The target is the bacterial FAD assembly factor SdhE: MSRFHNSYYKVLDLTDLKKKTLWQCRRGLWELDAILTPFVENHFQNLDINQQNLLIKLLSYEDIDIFDILVTKKQVDLDNEMTKLVNLILSKHLETTKESI

The starting binder is a nanobody, numbered sequentially along its chain: QVQLVETGGGLVQAGGSLRLSCAASGRTNSVYSMAWFRQAPGTEREFVALIGLLGVAKYADSVKGRFVISRDNDKNMAYLQMNSLKSEDTAIYYCGAADGIRSRGPTSPEQYEYWGQGTQVTVSS

Predicted structure:
């Protein structure tokens, strides 16, 4: 158990932050897992720091709230930058399912 | 409640293609998962493919790479594109619909509340 390790990891270590973010993508709702995990695996490094922080904020929400944001378009209450991130997540998902539609 | 009607079945030569359609009507805004199952005489209803509201699909191993499920939420339609058909694909194909969010994609017939009457697909050699 590494609880005695000081958790002052370098914030600039993209690999560690990506791994933590991937772990947070494991929601237990099968569609959320299937959308969020590939997005982080394939695109996390392409996000700027603000987008990375917004993604971490999105992943802090309850599963049903994330699902509602992605499916039911509760965009009225989202700020502009979170709306841009949500649209990016959905656009990348659509690219992967294009032949299924 | 929810009513489901399948269309597109028929007779096709091995190696051929068919596209099945499932039209949902009634209280469709609670339908989360739509799926295709199939049943040959003397067998139990077998999972073929399912699709969720976000367009995430799952397939039975026996149809992966040959069948493509899709969904149009605005039209309340699900589709099954069946390619490279084999005689083993001969069955009655049923559209199923499941209410509510599930932690896993529902691959068992017991997890589906609504069913169509089925459409026959016959693949001749």
């Amino acid at each position: 158990m590494s609880r005695f390790h000081n958790s002052y990891y370098k914030v600039l270590d993209l690999t560690d932050l990506k791994k933590k973010t991937l772990w947070q993508c494991r929601r237990g709702l099968w569609e959320l897992d299937a959308i969020l995990t590939p997005f982080v695996e394939n695109h996390f490094q392409n996000l700027d720091i603000n987008q990375q922080n917004l993604l971490i904020k999105l992943l802090s929400y309850e599963d049903i709230d994330i699902f509602d944001i992605l499916v039911t378009k509760k965009q009225v209450d989202l700020d502009n930058e979170m709306t841009k991130l949500v649209n990016l997540i959905l656009s990348k998902h659509l690219e992967t399912t294009k032949e299924s539609i | 409640q929810v009513q489901l009607v399948e269309t597109g079945g028929g007779l096709v030569q091995a190696g051929g293609s068919l596209r099945l359609s499932c039209a949902a009507s009634g209280r469709t805004n609670s339908v989360y998962s739509m799926a295709w199952f199939r049943q040959a005489p003397g067998t139990e209803r077998e999972f073929v493919a399912l699709i969720g509201l976000l367009g995430v699909a799952k397939y039975a191993d026996s149809v992966k790479g040959r069948f493509v499920i899709s969904r149009d939420n605005d039209k309340n339609m699900a589709y099954l594109q069946m390619n490279s058909l084999k005689s083993e694909d001969t069955a009655i194909y049923y559209c199923g619909a499941a209410d509510g969010i599930r932690s896993r994609g529902p691959t068992s017939p017991e997890q589906y509340e609504y069913w169509g009457q089925g459409t026959q697909v016959t693949v001749s050699s």

Every structure and every effect on binding described here is predicted by computation, not measured.

## Mutant 1: positions 53 and 54

L53->I + L54->I, in the binder's CDR2 loop, is disfavored by the calculation. Isoleucine is as greasy as leucine but branches closer to the backbone. Neither version docks convincingly, so no contact explains the drop. The starting sequence remains the template, the best design so far and the base for the next swaps.

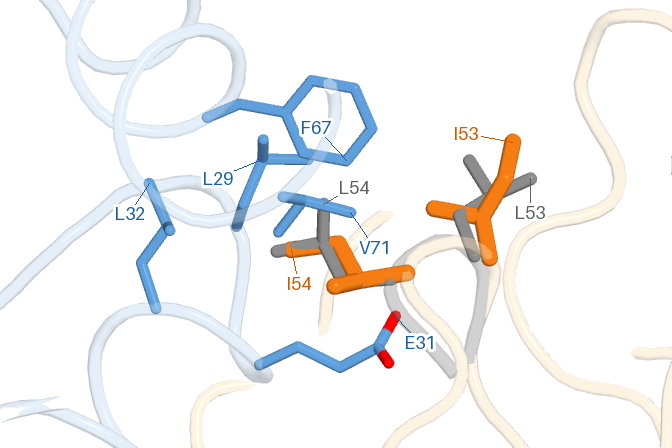
L53->I + L54->I near target E31, F67 and V71, with the old binder laid onto the new pose, old side chains gray, new ones orange and target residues blue. These views use one predicted model apiece and draw its polar contacts as dashes; the text follows the consensus of the predictions, so the two can differ.

## Mutant 2: position 54

L54->P is expected to reduce affinity. Proline stiffens the CDR2 backbone and removes an amide hydrogen bond donor, but with the placement still uncertain, the cause is open.

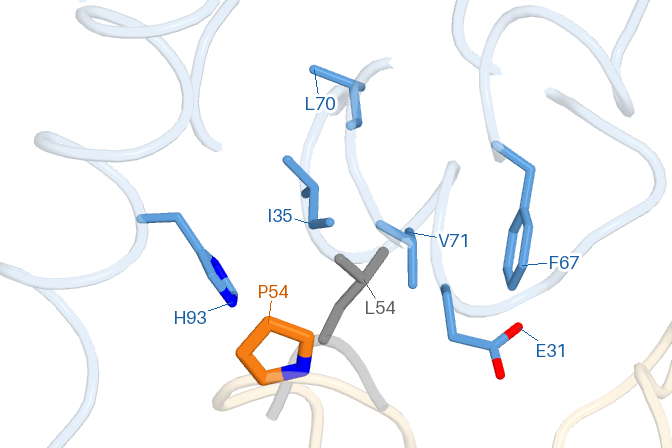
L54->P beside target E31, V71 and H93.

## Mutant 3: positions 54 and 105

The calculation disfavors L54->D + G105->N. The pair puts a negative charge in CDR2 and replaces a flexible glycine in CDR3. No reliable binding mode emerges, and this mutant cannot separate the two effects.

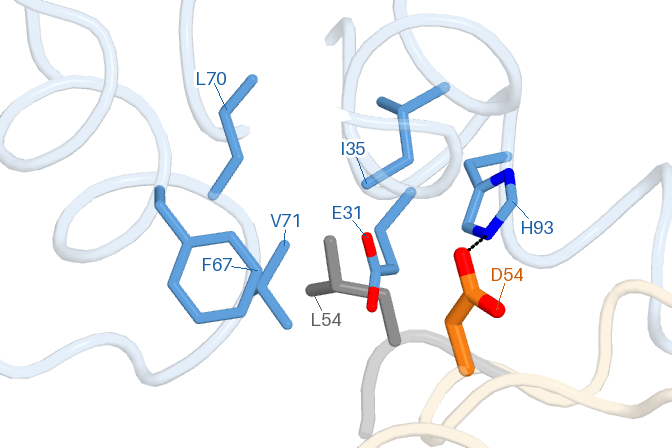
L54->D with target E31, I35 and V71.

## Mutant 4: position 104

R104->Y leaves predicted affinity about the same. Trading a positive charge for an aromatic ring in CDR3 yields a model in which the tyrosine grazes target W30. That glancing contact brings no clear gain, and the template stays.

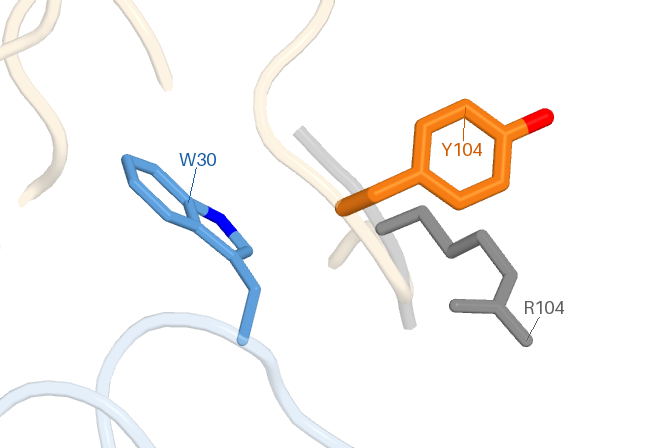
R104->Y and target W30.

## Mutant 5: position 56

V56->N is disfavored by the calculation. A polar amide replaces a small hydrophobic group in CDR2, and the binder still has no dependable placement from which to read a reason.

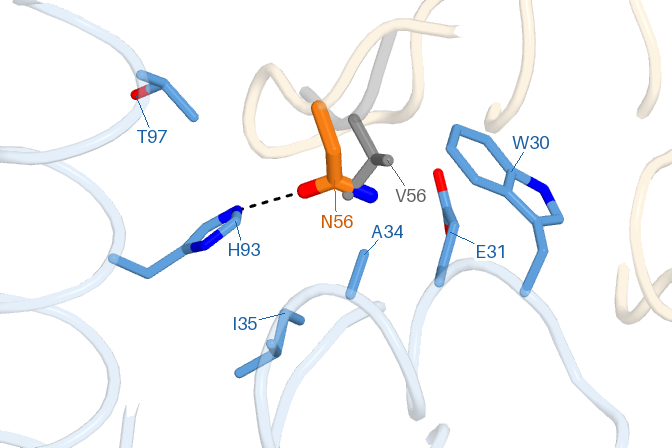
V56->N near target W30, E31 and A34.

## Mutant 6: positions 52 and 55

Affinity is expected to fall with G52->A + G55->D. CDR2 loses two glycines, and so some flexibility, while gaining a charge. The docking remains unresolved, and either swap could be responsible.

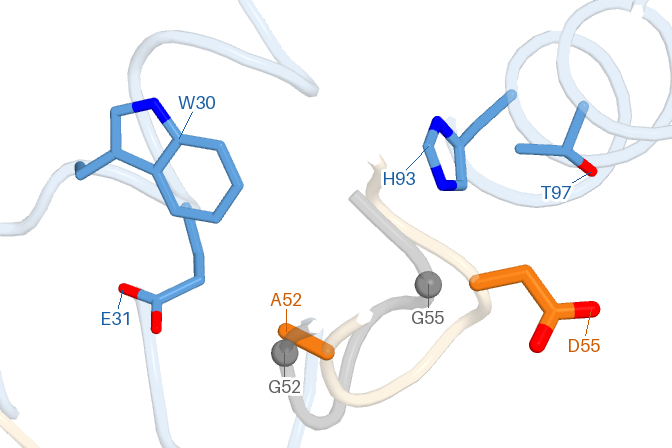
G52->A + G55->D with target W30, E31 and H93.

## Mutant 7: position 54

L54->D on its own is disfavored by the calculation, again without a trustworthy complex. The aspartate is therefore enough to do harm without the G105->N of mutant 3. Leucine has now outperformed both proline and an acid here.

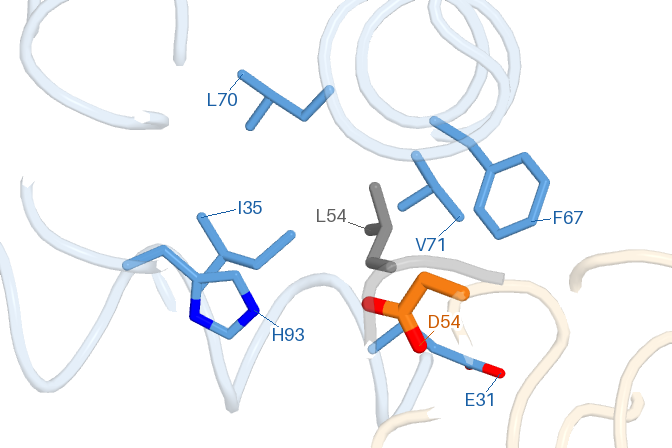
L54->D among target E31, L70, V71 and H93.

## Mutant 8: positions 33 and 52

S33->A + G52->F makes no real difference to expected affinity. The binder does find a placement, with F52 resting against target W30 and E31, while A33 in CDR1 makes no lasting contact. A large ring can evidently reach this patch, but the pair earns no advantage and is dropped.

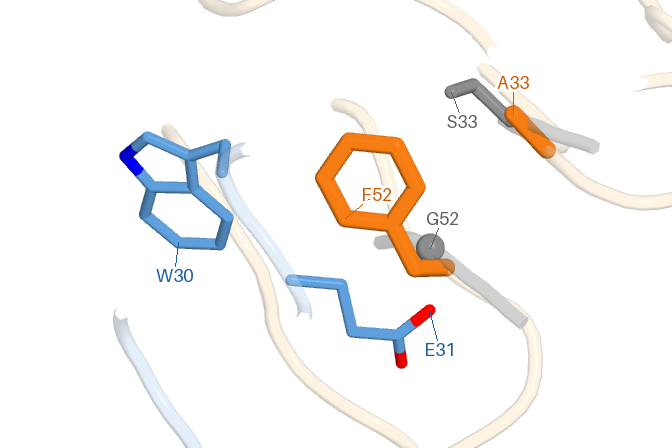
S33->A + G52->F with target W30 and E31.

## Mutant 9: positions 56 and 102

V56->A + R102->L is expected to enhance affinity greatly. Where the template had no settled binding mode, A56 in CDR2 now lies against target W30 and E31, and L102 in CDR3 also meets W30.

Tryptophan offers a broad, mostly nonpolar face. Leucine can cover it without the cost of burying a charge, and alanine may let CDR2 come closer, though neither swap is tested alone. This mutant becomes the template.

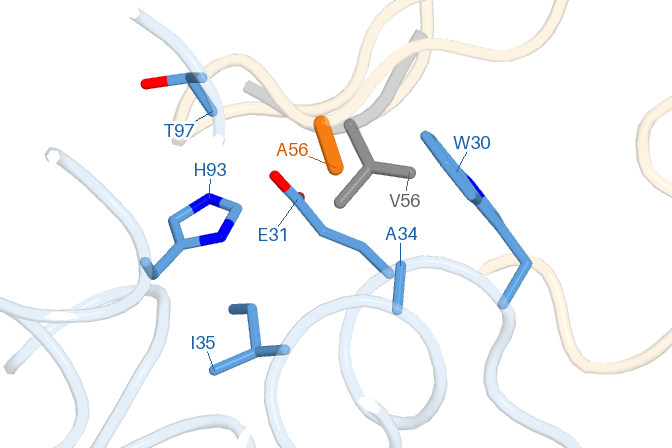
V56->A beside target W30, E31 and A34.

## Mutant 10: positions 53, 54 and 102

The calculation strongly disfavors L53->F + L54->E + L102->T. In the template, the backbones of L53 and L54 hydrogen-bond to target E31, and that of L54 also to target H93. Both leucines lean on target V71, L53 reaches target T72, and L102 covers target W30.

With the swaps, the defined binding mode disappears. An acid near target E31, extra bulk at 53 and reduced cover for target W30 are all plausible causes.

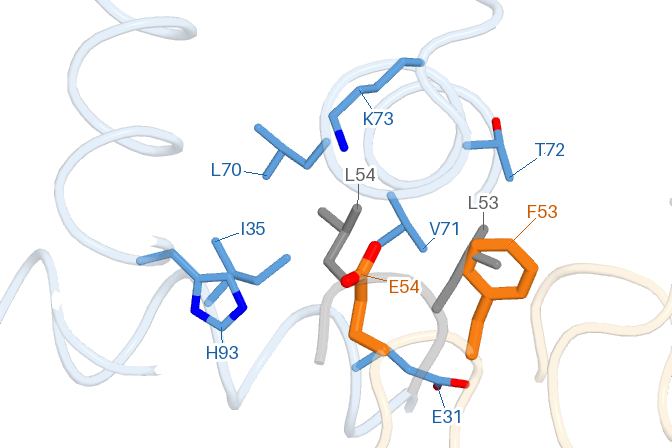
L53->F + L54->E near target E31, V71, T72 and H93.

## Mutant 11: position 32

Y32->R, in CDR1, is expected to reduce affinity sharply. The tyrosine sits against target F67 and T72 and hydrogen-bonds to target K74, whereas arginine only skims F67 and T72. A positive charge is probably a poor partner for a phenyl ring with a lysine nearby.

Elsewhere, binder A56 loses target E31. Binder R104 gains a salt bridge to target D33 and a hydrogen bond to the backbone of target R27, but also nears the positive target R26. The new polar bonds do not rescue the mutant.

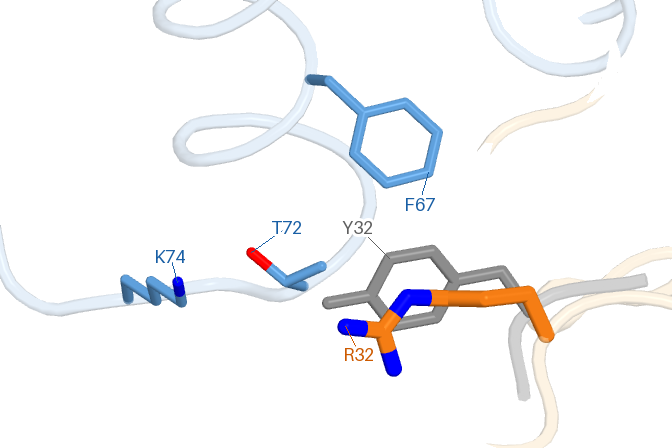
Y32->R facing target F67, T72 and K74.

## Mutant 12: positions 102 and 106

A large loss of affinity is predicted for L102->F + P106->Y. Both original CDR3 residues press on target W30. Now F102 lies on target L29 instead, and Y106 hardly reaches the tryptophan.

Binder K58 also loses target W30, and binder I101 loses target L29, although binder G55 gains a backbone hydrogen bond to target E31. The added bulk seems to disrupt the cluster around the tryptophan.

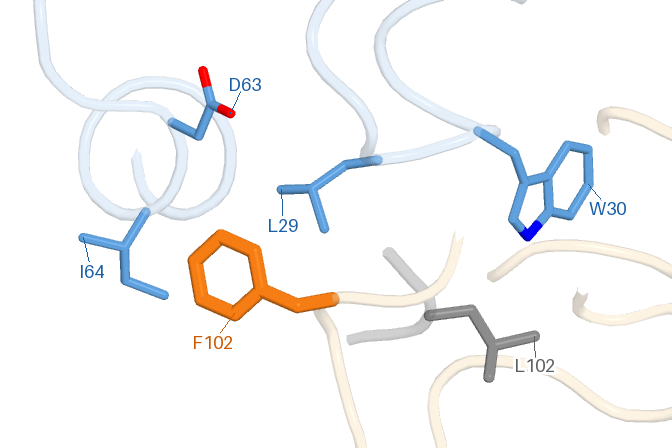
L102->F with target L29, W30 and I64.

## Mutant 13: positions 102 and 106

With L102->V + P106->Y, expected affinity is essentially unchanged. Both new residues keep contact with target W30, and V102 adds a hydrogen bond between its backbone and the tryptophan's. Binder R104 pairs with target D33 while approaching target R26, and binder A56 loses target E31.

Only position 102 differs from mutant 12, so the phenylalanine accounts for the gap between them. A compact aliphatic side chain appears to fit there better than a ring. The template is kept.

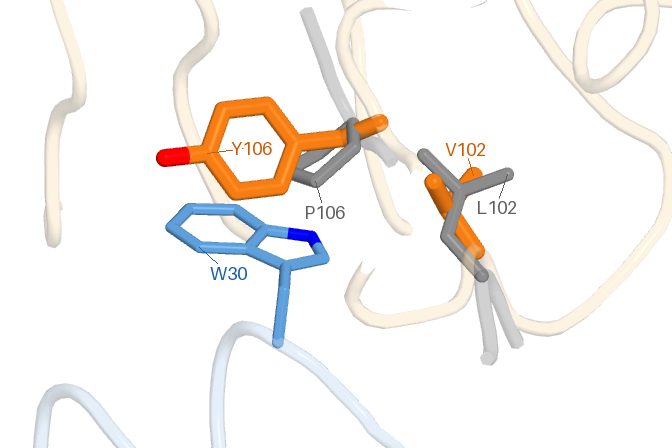
L102->V + P106->Y around target W30.

## Mutant 14: positions 32, 52 and 101

Y32->R + G52->F + I101->F is heavily disfavored by the calculation. The template has Y32 on target F67 and T72, G52 just brushing target W30 and E31, and I101 of CDR3 against target L29 and F67. The mutant has no credible placement at all. Y32->R was already costly alone, so the result says little about either phenylalanine.

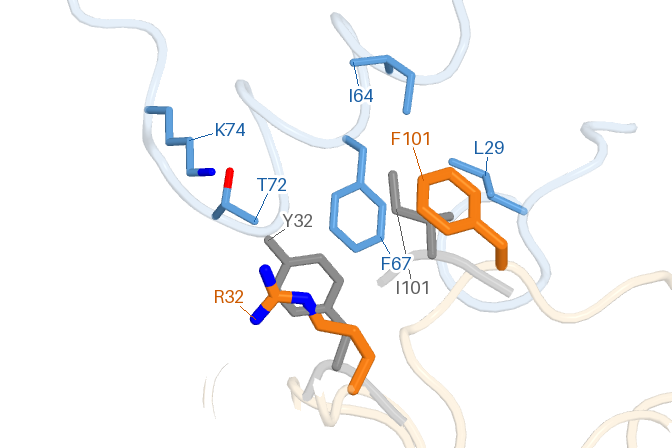
Y32->R + I101->F near target L29, F67 and K74.

## Mutant 15: positions 32, 101 and 103

The calculation favors Y32->L + I101->P + S103->T. L32 keeps the contact with target F67 but gives up target T72 and the hydrogen bond to target K74. P101 holds target L29 and F67, as isoleucine did. T103 lightly touches target G28 and L29, like the serine, and now W30 too.

Nearby, binder L102 gains a backbone hydrogen bond with target W30, and binder R104 bonds to the backbone of target R27. Binder S33 loses a hydrogen bond to target W30, while binder K58 and A56 lose contact with target W30 and E31, respectively.

Proline may brace CDR3 in a useful shape, though no single swap can be credited. Set beside mutant 11, this suggests that position 32 needs nonpolar contact with target F67 more than a bond to target K74. All three swaps enter the template.

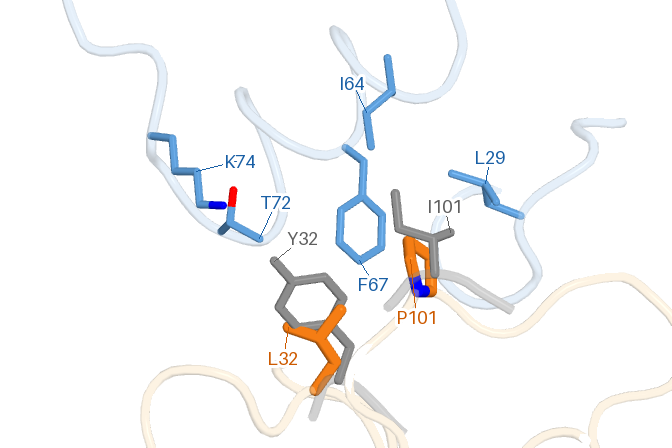
Y32->L + I101->P with target L29, F67, T72 and K74.

## Mutant 16: positions 54, 55 and 104

L54->F + G55->V + R104->T is expected to reduce affinity substantially. F54 keeps the backbone bonds to target E31 and H93, but trades target V71 for I35, K73, L90, H93 and L94. Where glycine scarcely met the target, V55 presses on its W30, E31, A34, I35 and H93 and makes a backbone bond to E31. T104 exchanges the bond to target R27 for contact and a backbone bond with target G28.

The broader contact does not explain the loss. Binder A56 does leave target W30, hinting that a bulkier CDR2 sits less well.

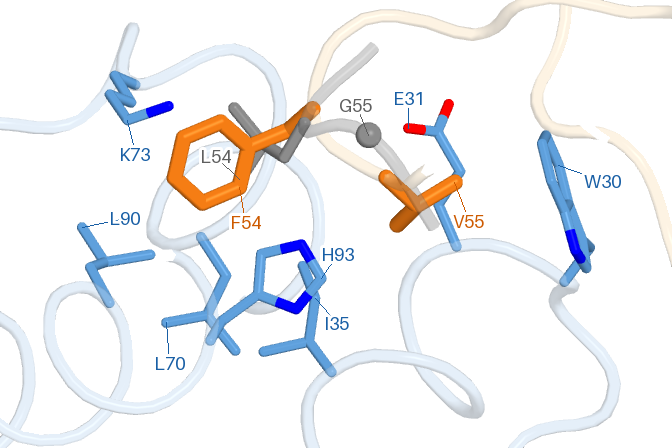
L54->F + G55->V among target W30, E31, I35, L90 and H93.

## Mutant 17: position 52

G52->A is favored by the calculation. Glycine only brushed target W30 and E31, while alanine settles against both, and binder K58 regains its contact with the tryptophan. The added methyl group probably fills a small gap.

The same swap was part of the disfavored mutant 6, but there it came with G55->D and a different template. Here the gain is its own, and it joins the template.

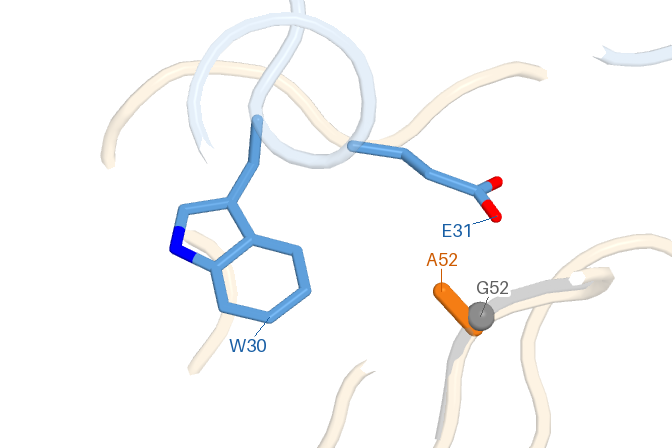
G52->A against target W30 and E31.

## Mutant 18: positions 31, 105 and 107

V31->I + G105->K + T107->G has no appreciable effect on predicted affinity. None of these CDR1 and CDR3 positions makes sustained contact with SdhE before or after, which fits the flat result. Binder R104 picks up contact with target G28, but the template stands.

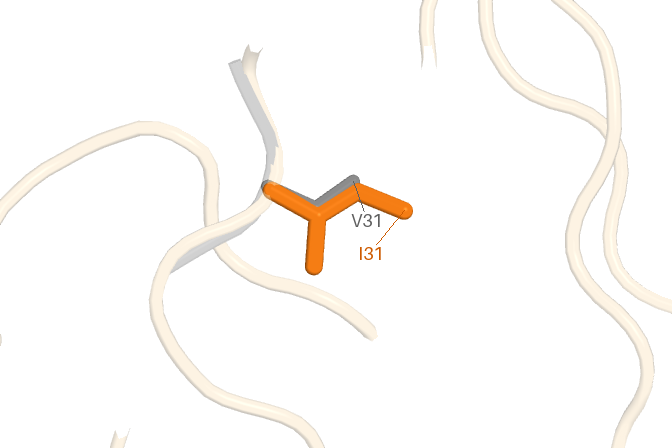
V31->I, with no target residue close enough to be drawn.

## What SdhE asks of a binder

The best design is mutant 17, which carries Y32->L + G52->A + V56->A + I101->P + R102->L + S103->T. It has a well-defined modelled interface and is expected to bind far better than the start.

Its sequence is: QVQLVETGGGLVQAGGSLRLSCAASGRTNSVLSMAWFRQAPGTEREFVALIALLGAAKYADSVKGRFVISRDNDKNMAYLQMNSLKSEDTAIYYCGAADGPLTRGPTSPEQYEYWGQGTQVTVSS

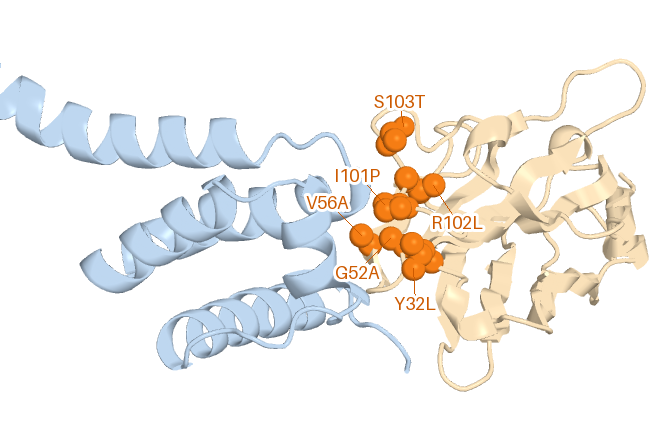
The final complex, with the target pale blue, the binder pale orange and side chains that differ from the start as orange spheres.

The predictions favor a binder that surrounds W30, on a helix of the target. Binder L50, A52, A56, K58 and P106 all lie against it, and L102 hydrogen-bonds to it backbone to backbone. The favored designs have alanine at 52 and 56 and a compact aliphatic residue at 102.

Binder L53 and L54 supply a second anchor, with backbone bonds to target E31, another from L54 to target H93, and side chains on target V71. Every mutant that replaced L54 was disfavored. A third patch, target F67 and the loop residue L29, suits nonpolar partners, with binder L32 on F67 and P101 on both.

The calculations argue against arginine at binder position 32, an acid or proline at 54, phenylalanine at 102, and combinations that enlarge the tip of CDR2. They favor a close fit of modest, nonpolar side chains, and extra contacts alone are no sign of improvement.